The target is guanylate cyclase from Ottowia.

Target sequence: MENALLALRAHLDQGGLPAGLKFLNDRVSHRFTGVYRLQGGTMHNAGLIDKRGEIAPDALLAVPLTSSFCQFVLRDGVFATGLSGSDDRLAGHPYQGVLNSYVGLPLTRTGDDLQGTLCHFDFEPVQVPEPEFDFLRKAALLLPRYLPRG

Starting binder sequence: GPERDRRIVREGDRDGIRYWFAQRAMKIAALPPEEQARAYREMQRQLQEDLAVLRASPAPRVQEIAGIVEQKLRNIERILAQ

Co-folded model of the target and the binder:
């Protein structure tokens, strides 16, 4: 845990948010790792890793809050699903069965009104082991200082 | 458009079809609520037609895509029931 946090900080210090997000993404099977910020009812991407390296479509760059799983992260302080298609909490959600895996943690910062999320997600089912989830919680505490002030 | 929508069903891998579903959800969410239901009913109709074509093929990869379409149709039913 401590060595992984030191490694994350080193990547962030050397290569900024993109390098830190790549480090986080390399630790999990999820295709995507992202940071989103709430502005005007929409979650705007502030950094995205795609293991396939494809150009992100608009649907991954700006998502209405109420059409995203980020709404649950901001409301409840965490949200995770390993198979959204079978997750009854998501009945009637447009992303049920579309983003089959998602884990998200809130990003907040003393000194401004940041309402953000750090997340791993995939179209395929993926489970996150408890130790990796514990690491992600600590990563979410570190990451906000590397986001632009806004 | 409609031409691209049909090709996604025939050409898609699993991620490509789900990308398309995510894009449609985003576009529909920008419509007034009454228009959202109409958009989902039209999507439902199109996907039902696509599913019939997909289920005529014995190819395992086509049946995998059909399964994804069936799951989305169940999701749309739940969206419309709200």
């Amino acid at each position: 845990m401590e060595n992984a946090l030191l490694a994350l900080r080193a990547h962030l210090d050397q290569g900024g948010l993109p390098a830190g997000l790549k480090f986080l993404n390399d630790r999990v099977s999820h295709r995507f790792t992202g940071v989103y910020r709430l502005q005007g009812g929409t979650m705007h991407n502030a950094g995205l890793i795609d293991k396939r390296g494809e150009i992100a479509p608009d649907a991954l760059l700006a998502v209405p809050l109420t059409s995203s799983f980020c709404q649950f992260v901001l409301r409840d302080g965490v949200f995770a699903t390993g198979l959204s298609g079978s997750d009854d909490r998501l009945a009637g959600h447009p992303y049920q069965g579309v983003l089959n895996s998602y884990v998200g943690l809130p990003l907040t910062r003393t000194g401004d009104d940041l309402q953000g999320t750090l997340c791993h997600f995939d179209f395929e089912p993926v489970q996150v082991p408890e130790p990796e989830f514990d690491f992600l919680r600590k990563a979410a505490l570190l990451l906000p200082r590397y986001l632009p002030r806004g | 458009g409609p031409e691209r929508d049909r090709r996604i069903v025939r050409e898609g891998d699993r991620d490509g079809i789900r990308y398309w579903f995510a894009q449609r959800a985003m576009k529909i969410a920008a419509l007034p609520p009454e228009e959202q239901a109409r958009a989902y009913r039209e999507m439902q109709r199109q996907l039902q037609e696509d599913l019939a074509v997909l289920r005529a093929s014995p190819a395992p990869r086509v049946q995998e895509i059909a399964g994804i379409v069936e799951q989305k149709l169940r999701n749309i039913e739940r969206i419309l029931a709200q």

All structures and binding effects here come from computation rather than measurement.

## Trial 1

If p.Asp15Asn/p.Gln23Glu/p.Ala25Val is introduced into the starting binder, our initial template, binding is predicted to weaken sharply. Binder Asp15 forms salt bridges with target Arg31 and Arg52, while Gln23 grazes target Ala59 and Ala25 rests on target Tyr95. The variant cannot be placed reliably, so losing those bridges is only a possible cause.

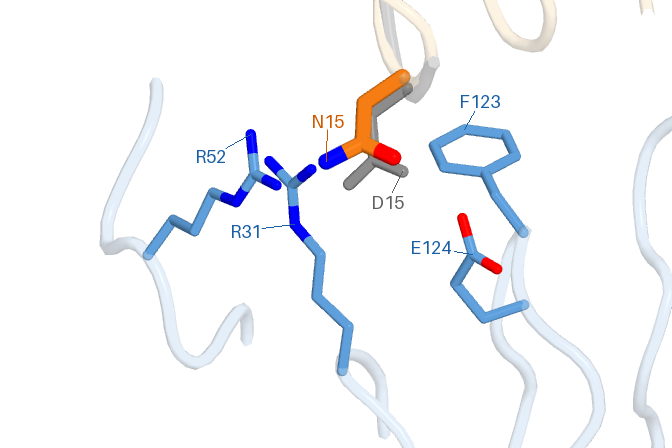
p.Asp15Asn is overlaid on the template pose, with the old side chain gray, the new one orange, and target Arg31, Arg52, Phe123 and Glu124 blue. These views use one predicted model apiece and draw its polar contacts as dashes; the description keeps to bonds found in a majority of the models.

## Trial 2

With p.Asp15Gln/p.Arg18Tyr/p.Gln23Glu installed, the binder is predicted to be far superior. In a shifted pose, binder Gln15 gives up the aspartate's salt bridges and hydrogen-bonds to target Arg52 and Glu124, plausibly relieving repulsion from that glutamate. Binder Tyr18 lies against target Asn100, Glu124 and Pro125, replacing the arginine's salt bridge to Glu124. Binder Glu23 makes no lasting contact. All three swaps enter the template.

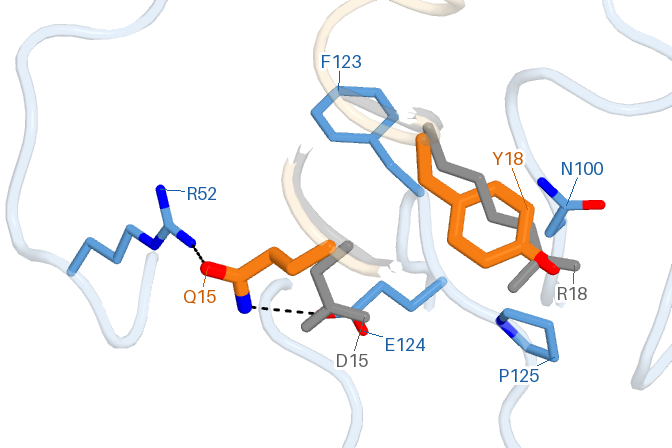
p.Asp15Gln/p.Arg18Tyr appears in the new pose with target Arg52, Asn100, Glu124 and Pro125.

## Trial 3

p.Pro2Arg/p.Gln15Asp/p.Gln71Asn: a much worse binder, by prediction. Binder Asp15 recovers its salt bridges, but Tyr18 slides off target Asn100, Glu124 and Pro125. Shortening binder Gln71 removes hydrogen bonds to target Ser86 and the Gly85 backbone, suggesting that reach matters there. Binder position 2 stays off the interface.

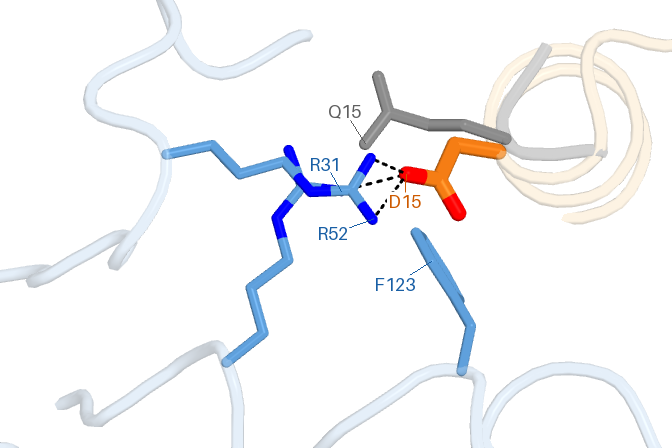
p.Gln15Asp is shown with target Arg31, Arg52 and Phe123.

## Trial 4

There is reason to expect that p.Tyr19Met/p.Ala22Gln/p.Ile79Tyr makes binding much weaker. Binder Met19 settles against target Pro57, Leu60 and Phe123 without the tyrosine's hydrogen bonds to target Arg31 and Arg52. Binder Tyr79 keeps target Gly92 but loses His93 and Pro94. A new hydrogen bond from binder Gln22 to the target's Ala59 backbone apparently cannot compensate.

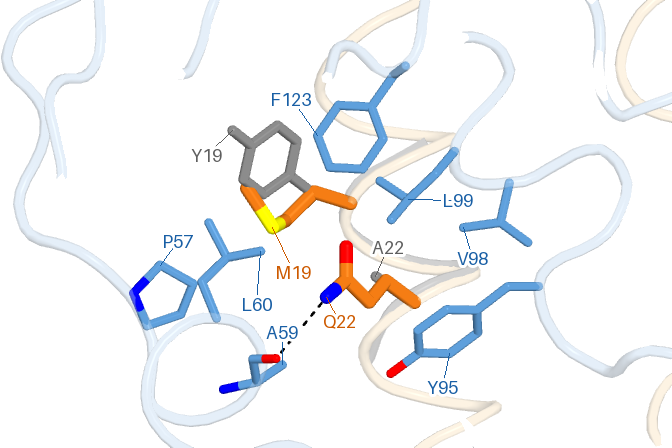
p.Tyr19Met/p.Ala22Gln is shown with target Pro57, Ala59, Leu60, Tyr95 and Phe123.

## Trial 5

Grafting p.Ala29Asp/p.Asn75Gln/p.Gln82Asn onto the template greatly loosens its predicted grip. In the template, Asn75 hydrogen-bonds to target Gln96 and the Gly85 backbone, Gln82 bonds to the target's Gly92 backbone, and Ala29 skims target Tyr95. Changing the amides' lengths could misalign these bonds, but there is no dependable pose to check.

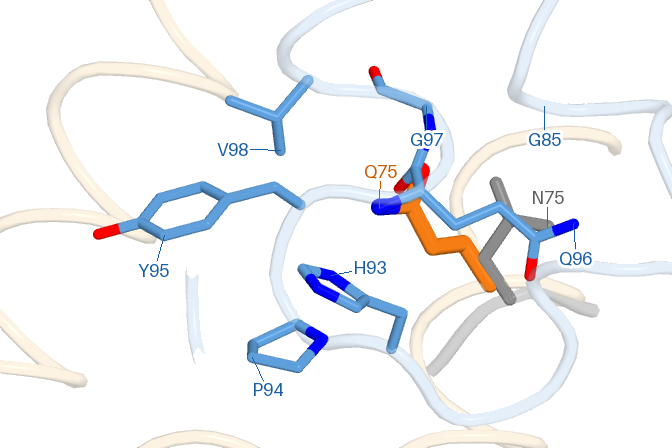
p.Asn75Gln is overlaid on the template pose near target Gly85 and Gln96.

## Trial 6

If p.Phe21Met/p.Ala22Ile/p.Arg78Met is introduced, predicted binding stays about the same. Where binder Ala22 meets only target Phe123, isoleucine also reaches target Ala59, Tyr95 and Val98. Binder Met21 closes onto target Val98, while Met78 largely loses the arginine's contact with target Ala91. Gains and losses may cancel, and the template is unchanged.

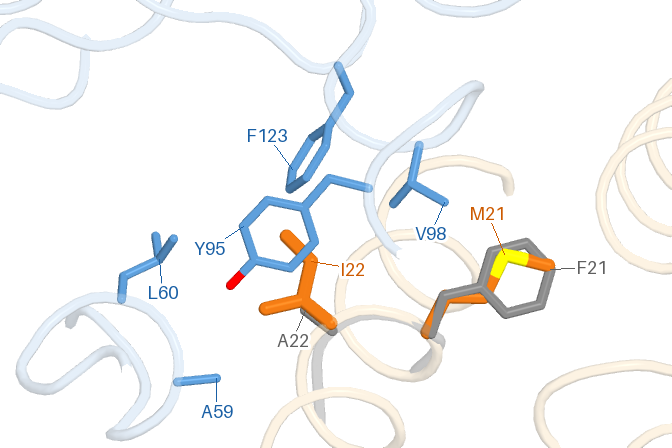
p.Phe21Met/p.Ala22Ile is shown with target Ala59, Tyr95, Val98 and Phe123.

## Trial 7

With p.Tyr19Trp/p.Gln71Thr/p.Lys72Thr installed, the binder is expected to prove far inferior. No trustworthy pose emerges. Tryptophan lacks the hydroxyl that binder Tyr19 can offer target Arg31 and Arg52, and threonines may be too short to reach the target backbone at Gly85 and Gln96, as binder Gln71 and Lys72 do.

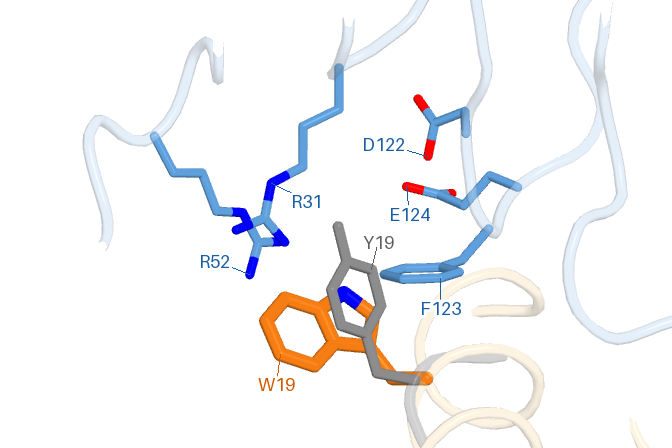
p.Tyr19Trp is overlaid on the template pose near target Arg31, Arg52 and Phe123.

## Trial 8

p.Gln15Asp/p.Glu23Gln/p.Lys72Arg: a far worse binder, as modelled. Binder Arg72 keeps the bond to the target's Gln96 backbone, and binder position 23 remains unengaged. Suspicion therefore falls on binder Asp15, which loses the glutamine's hydrogen bonds and puts negative charge beside target Glu124. Binder Tyr19 also parts from target Arg31.

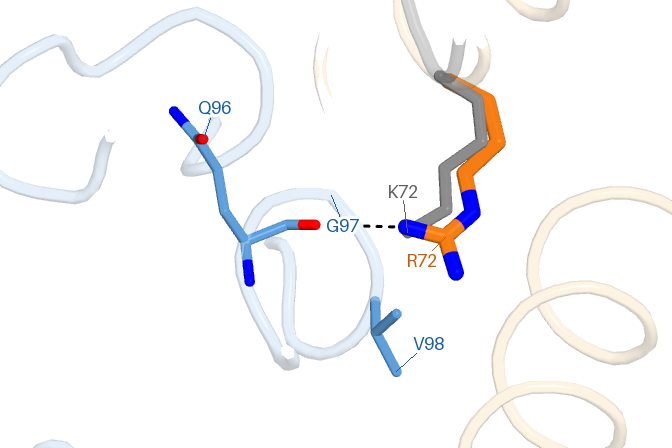
p.Lys72Arg is shown with target Gln96, Gly97 and Val98.

## Trial 9

There is reason to expect that p.Gln15His/p.Tyr19Met/p.Arg78Trp makes binding much weaker. Binder His15 and Met19 both lean on target Phe123, and the hydrogen bonds from these positions to target Arg31, Arg52 and Glu124 disappear. Binder Trp78 meets target Ala91 as arginine does. Packing alone seems a poor substitute for the polar network.

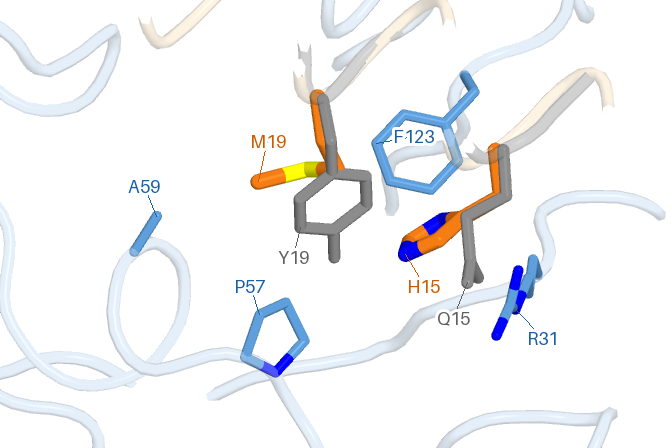
p.Gln15His/p.Tyr19Met is shown with target Arg31, Pro57 and Phe123.

## Trial 10

Grafting p.Gln15Ser/p.Tyr19Leu/p.Arg78Tyr onto the template loosens its predicted grip. The binder's short Ser15 scarcely reaches the target, Leu19 sits against target Pro57 and Phe123, and Tyr78 retains target Ala91. Binder positions 15 and 19 again lose their hydrogen bonds, a likely cost.

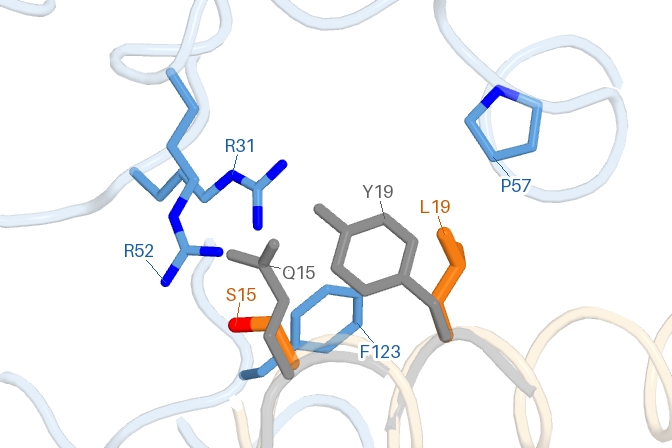
p.Gln15Ser/p.Tyr19Leu is shown with target Arg31, Arg52, Pro57 and Phe123.

## Trial 11

If p.Phe21Met/p.Ala22Leu/p.Met26Gln is introduced, binding is predicted to improve. Binder Leu22 extends the alanine's contact with target Phe123 across a hydrophobic patch that includes Ala59, Leu60, Tyr95 and Val98. Binder Met21 rests on target Val98, and Gln26 adds hydrogen bonds to target Tyr95 and the Ala62 backbone. As the pose shifts, binder Gln15 bonds to target Arg31.

Met21 also appears in the neutral trial 6, which points toward Leu22, Gln26 or both, though neither is isolated. All three swaps join the template.

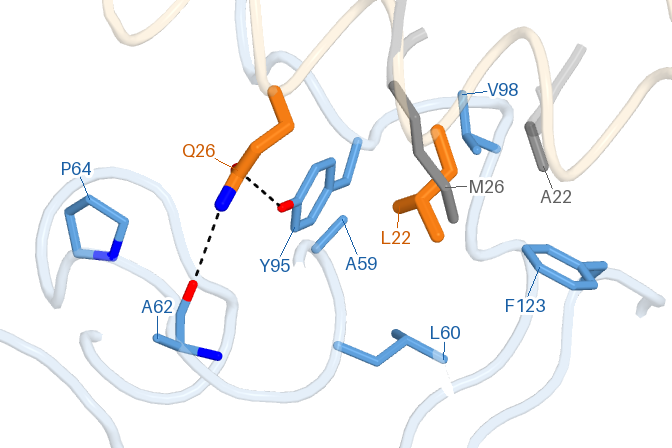
p.Ala22Leu/p.Met26Gln is shown with target Ala59, Leu60, Ala62, Tyr95, Val98 and Phe123.

## Trial 12

With p.Tyr18Phe/p.Ala29Glu/p.Ile79Leu installed, the binder is predicted to be inferior. Binder Phe18 still touches target Phe123 but loses the tyrosine's hydrogen bonds to that residue's backbone and to target Glu124. Binder Glu29 gains contact with target Pro94 and Leu79 keeps target Gly92, so the missing hydroxyl is the likeliest explanation.

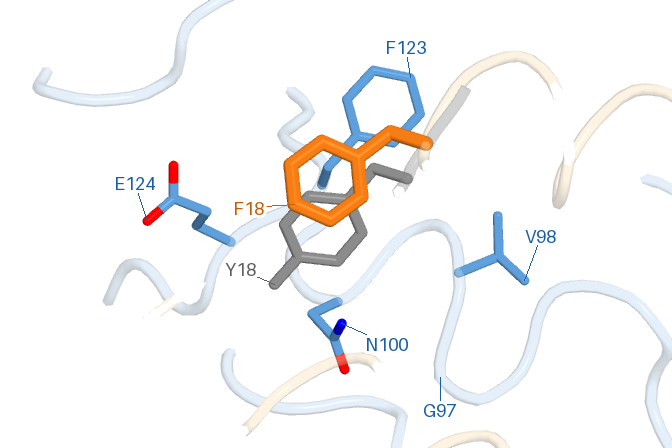
p.Tyr18Phe is shown with target Val98, Phe123 and Glu124.

## Trial 13

p.Gln15Asn/p.Tyr18Arg/p.Val69Ala: a much worse binder, by computation. Its placement is uncertain. Binder Asn15 may fall short of target Arg31, and Arg18 may not reproduce the tyrosine's fit against target Phe123 and Glu124. Binder Val69 has no persistent target contact, so any effect there is probably indirect.

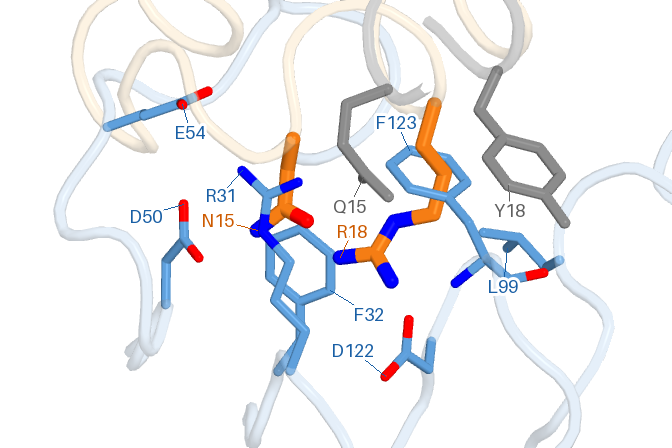
p.Gln15Asn/p.Tyr18Arg is overlaid on the template pose near target Arg31 and Phe123.

## Trial 14

There is reason to expect that p.Gln15Trp/p.Tyr18Phe/p.Gln26Met makes binding far weaker. Each new side chain still touches the target, but each forfeits hydrogen bonding: position 15 to target Arg31, 18 to target Phe123 and Glu124, and 26 to target Ala62 and Tyr95. The rim of the hydrophobic patch appears to need polar partners.

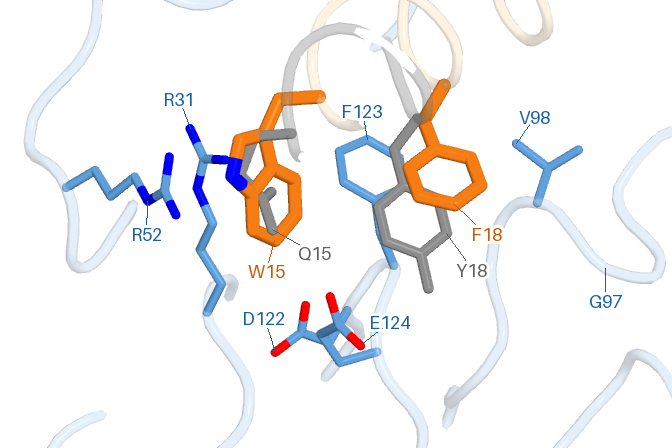
p.Gln15Trp/p.Tyr18Phe is shown with target Arg31, Arg52, Val98, Phe123 and Glu124.

## Trial 15

Grafting p.Met21Gly/p.Leu22Phe/p.Asn75Asp onto the template severely loosens its modelled grip. Without a credible pose, the reasons are tentative. Binder Gly21 has no side chain to offer target Val98 and may destabilize its helix, while Phe22 may overfill the leucine's site. Binder Asp75 cannot donate the side-chain hydrogen bond that asparagine can offer the target's Gly85 backbone.

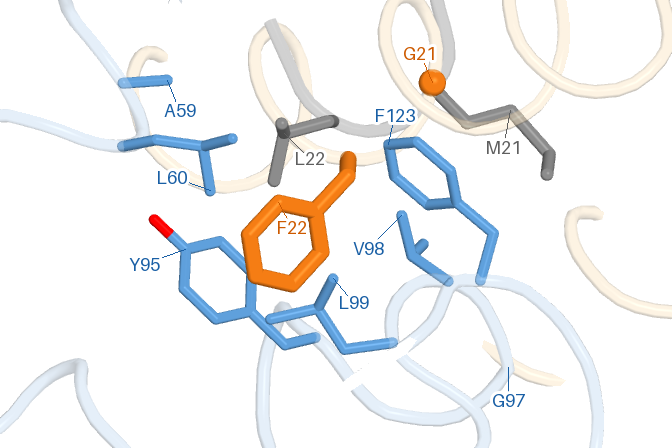
p.Met21Gly/p.Leu22Phe is overlaid on the template pose near target Leu60, Tyr95, Val98 and Phe123.

## Trial 16

If p.Arg14Lys/p.Gln15Arg/p.Arg78Val is introduced, binding is expected to weaken. Binder Lys14 preserves the salt bridge to target Glu124. Binder Arg15 gains one with target Glu54, but loses the bond to target Arg31 and brings positive charge near target Arg52. Binder Val78 gives up the template's salt bridge to target Asp88. Either charge change could contribute.

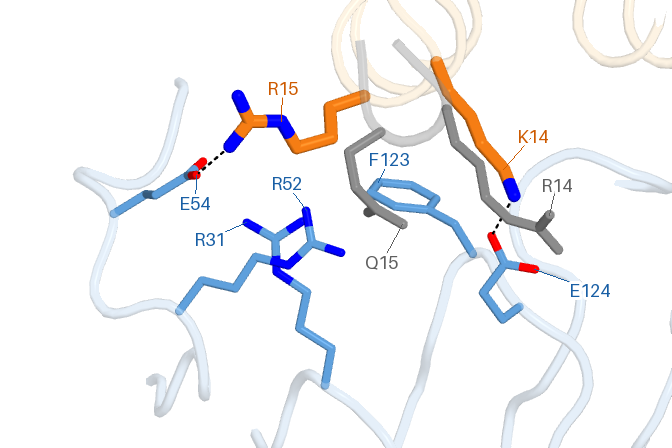
p.Arg14Lys/p.Gln15Arg is shown with target Arg31, Arg52, Glu54 and Glu124.

## Trial 17

With p.Leu22Val/p.Ala25Gly/p.Arg78Glu installed, the binder is predicted to prove inferior. Of the leucine's partners, binder Val22 keeps only target Tyr95, and Gly25 loses the alanine's contact with target Pro94 and Tyr95. Binder Glu78 trades the bridge to target Asp88 for a bond to the target's Gly92 backbone. Thinner hydrophobic packing probably accounts for part of the decline.

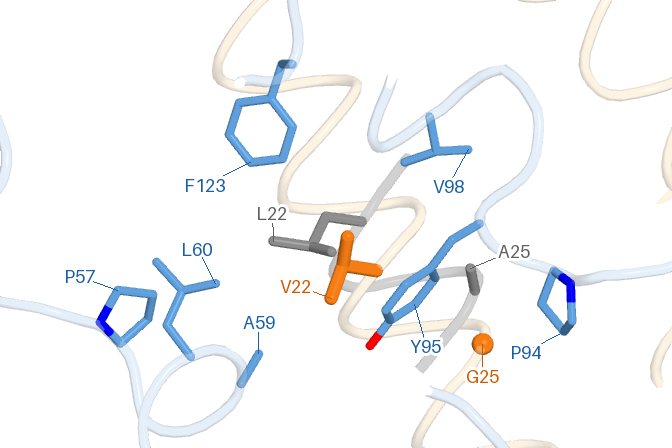
p.Leu22Val/p.Ala25Gly is shown with target Ala59, Leu60, Pro94, Tyr95 and Phe123.

## The resulting design

The overall best is the template from trial 11, which carries p.Asp15Gln/p.Arg18Tyr/p.Phe21Met/p.Ala22Leu/p.Gln23Glu/p.Met26Gln. It is predicted to bind far better than the start, and its interface is modelled with confidence.

Final binder sequence: GPERDRRIVREGDRQGIYYWMLERAQKIAALPPEEQARAYREMQRQLQEDLAVLRASPAPRVQEIAGIVEQKLRNIERILAQ

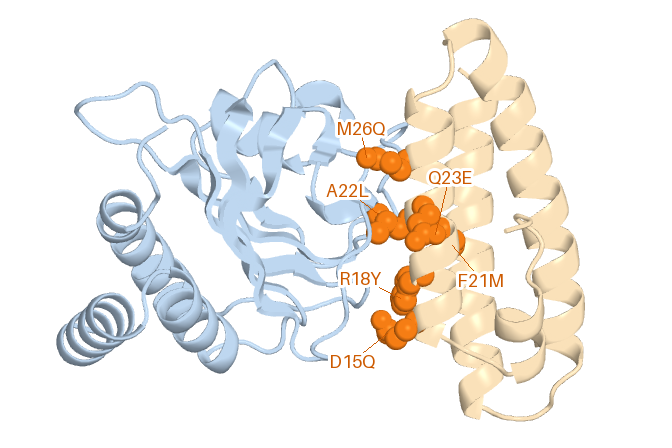
The final complex has the target in pale blue and the binder in pale orange, with side chains that differ from the start as orange spheres.

## What the target wants

On the binder's second helix, the predictions favor a hydrophobic center ringed by hydrogen bonds. Leu22 covers target Ala59, Leu60, Tyr95, Val98 and Phe123, flanked by binder Met21 and Ala25. Long, neutral amides suit binder position 15, facing target Arg31 and Arg52, and position 26, facing target Ala62 and Tyr95. Tyrosines at binder 18 and 19 combine packing on target Phe123 with bonds to target Glu124 and Arg31, respectively. A positive side chain at binder 14 pairs with target Glu124.

On the fourth helix, the predictions favor keeping Gln71, Lys72 and Asn75 for bonds to the target's loop backbone, Arg78 opposite target Asp88, and Ile79 against target Gly92.

They disfavor charge or an ill-fitting size at binder position 15, loss of the hydroxyl at 18 or 19, valine or phenylalanine at 22, glycine at 21 or 25, and altered reach at 71 or 75. Because every swap comes in combination with others, each preference remains an inference.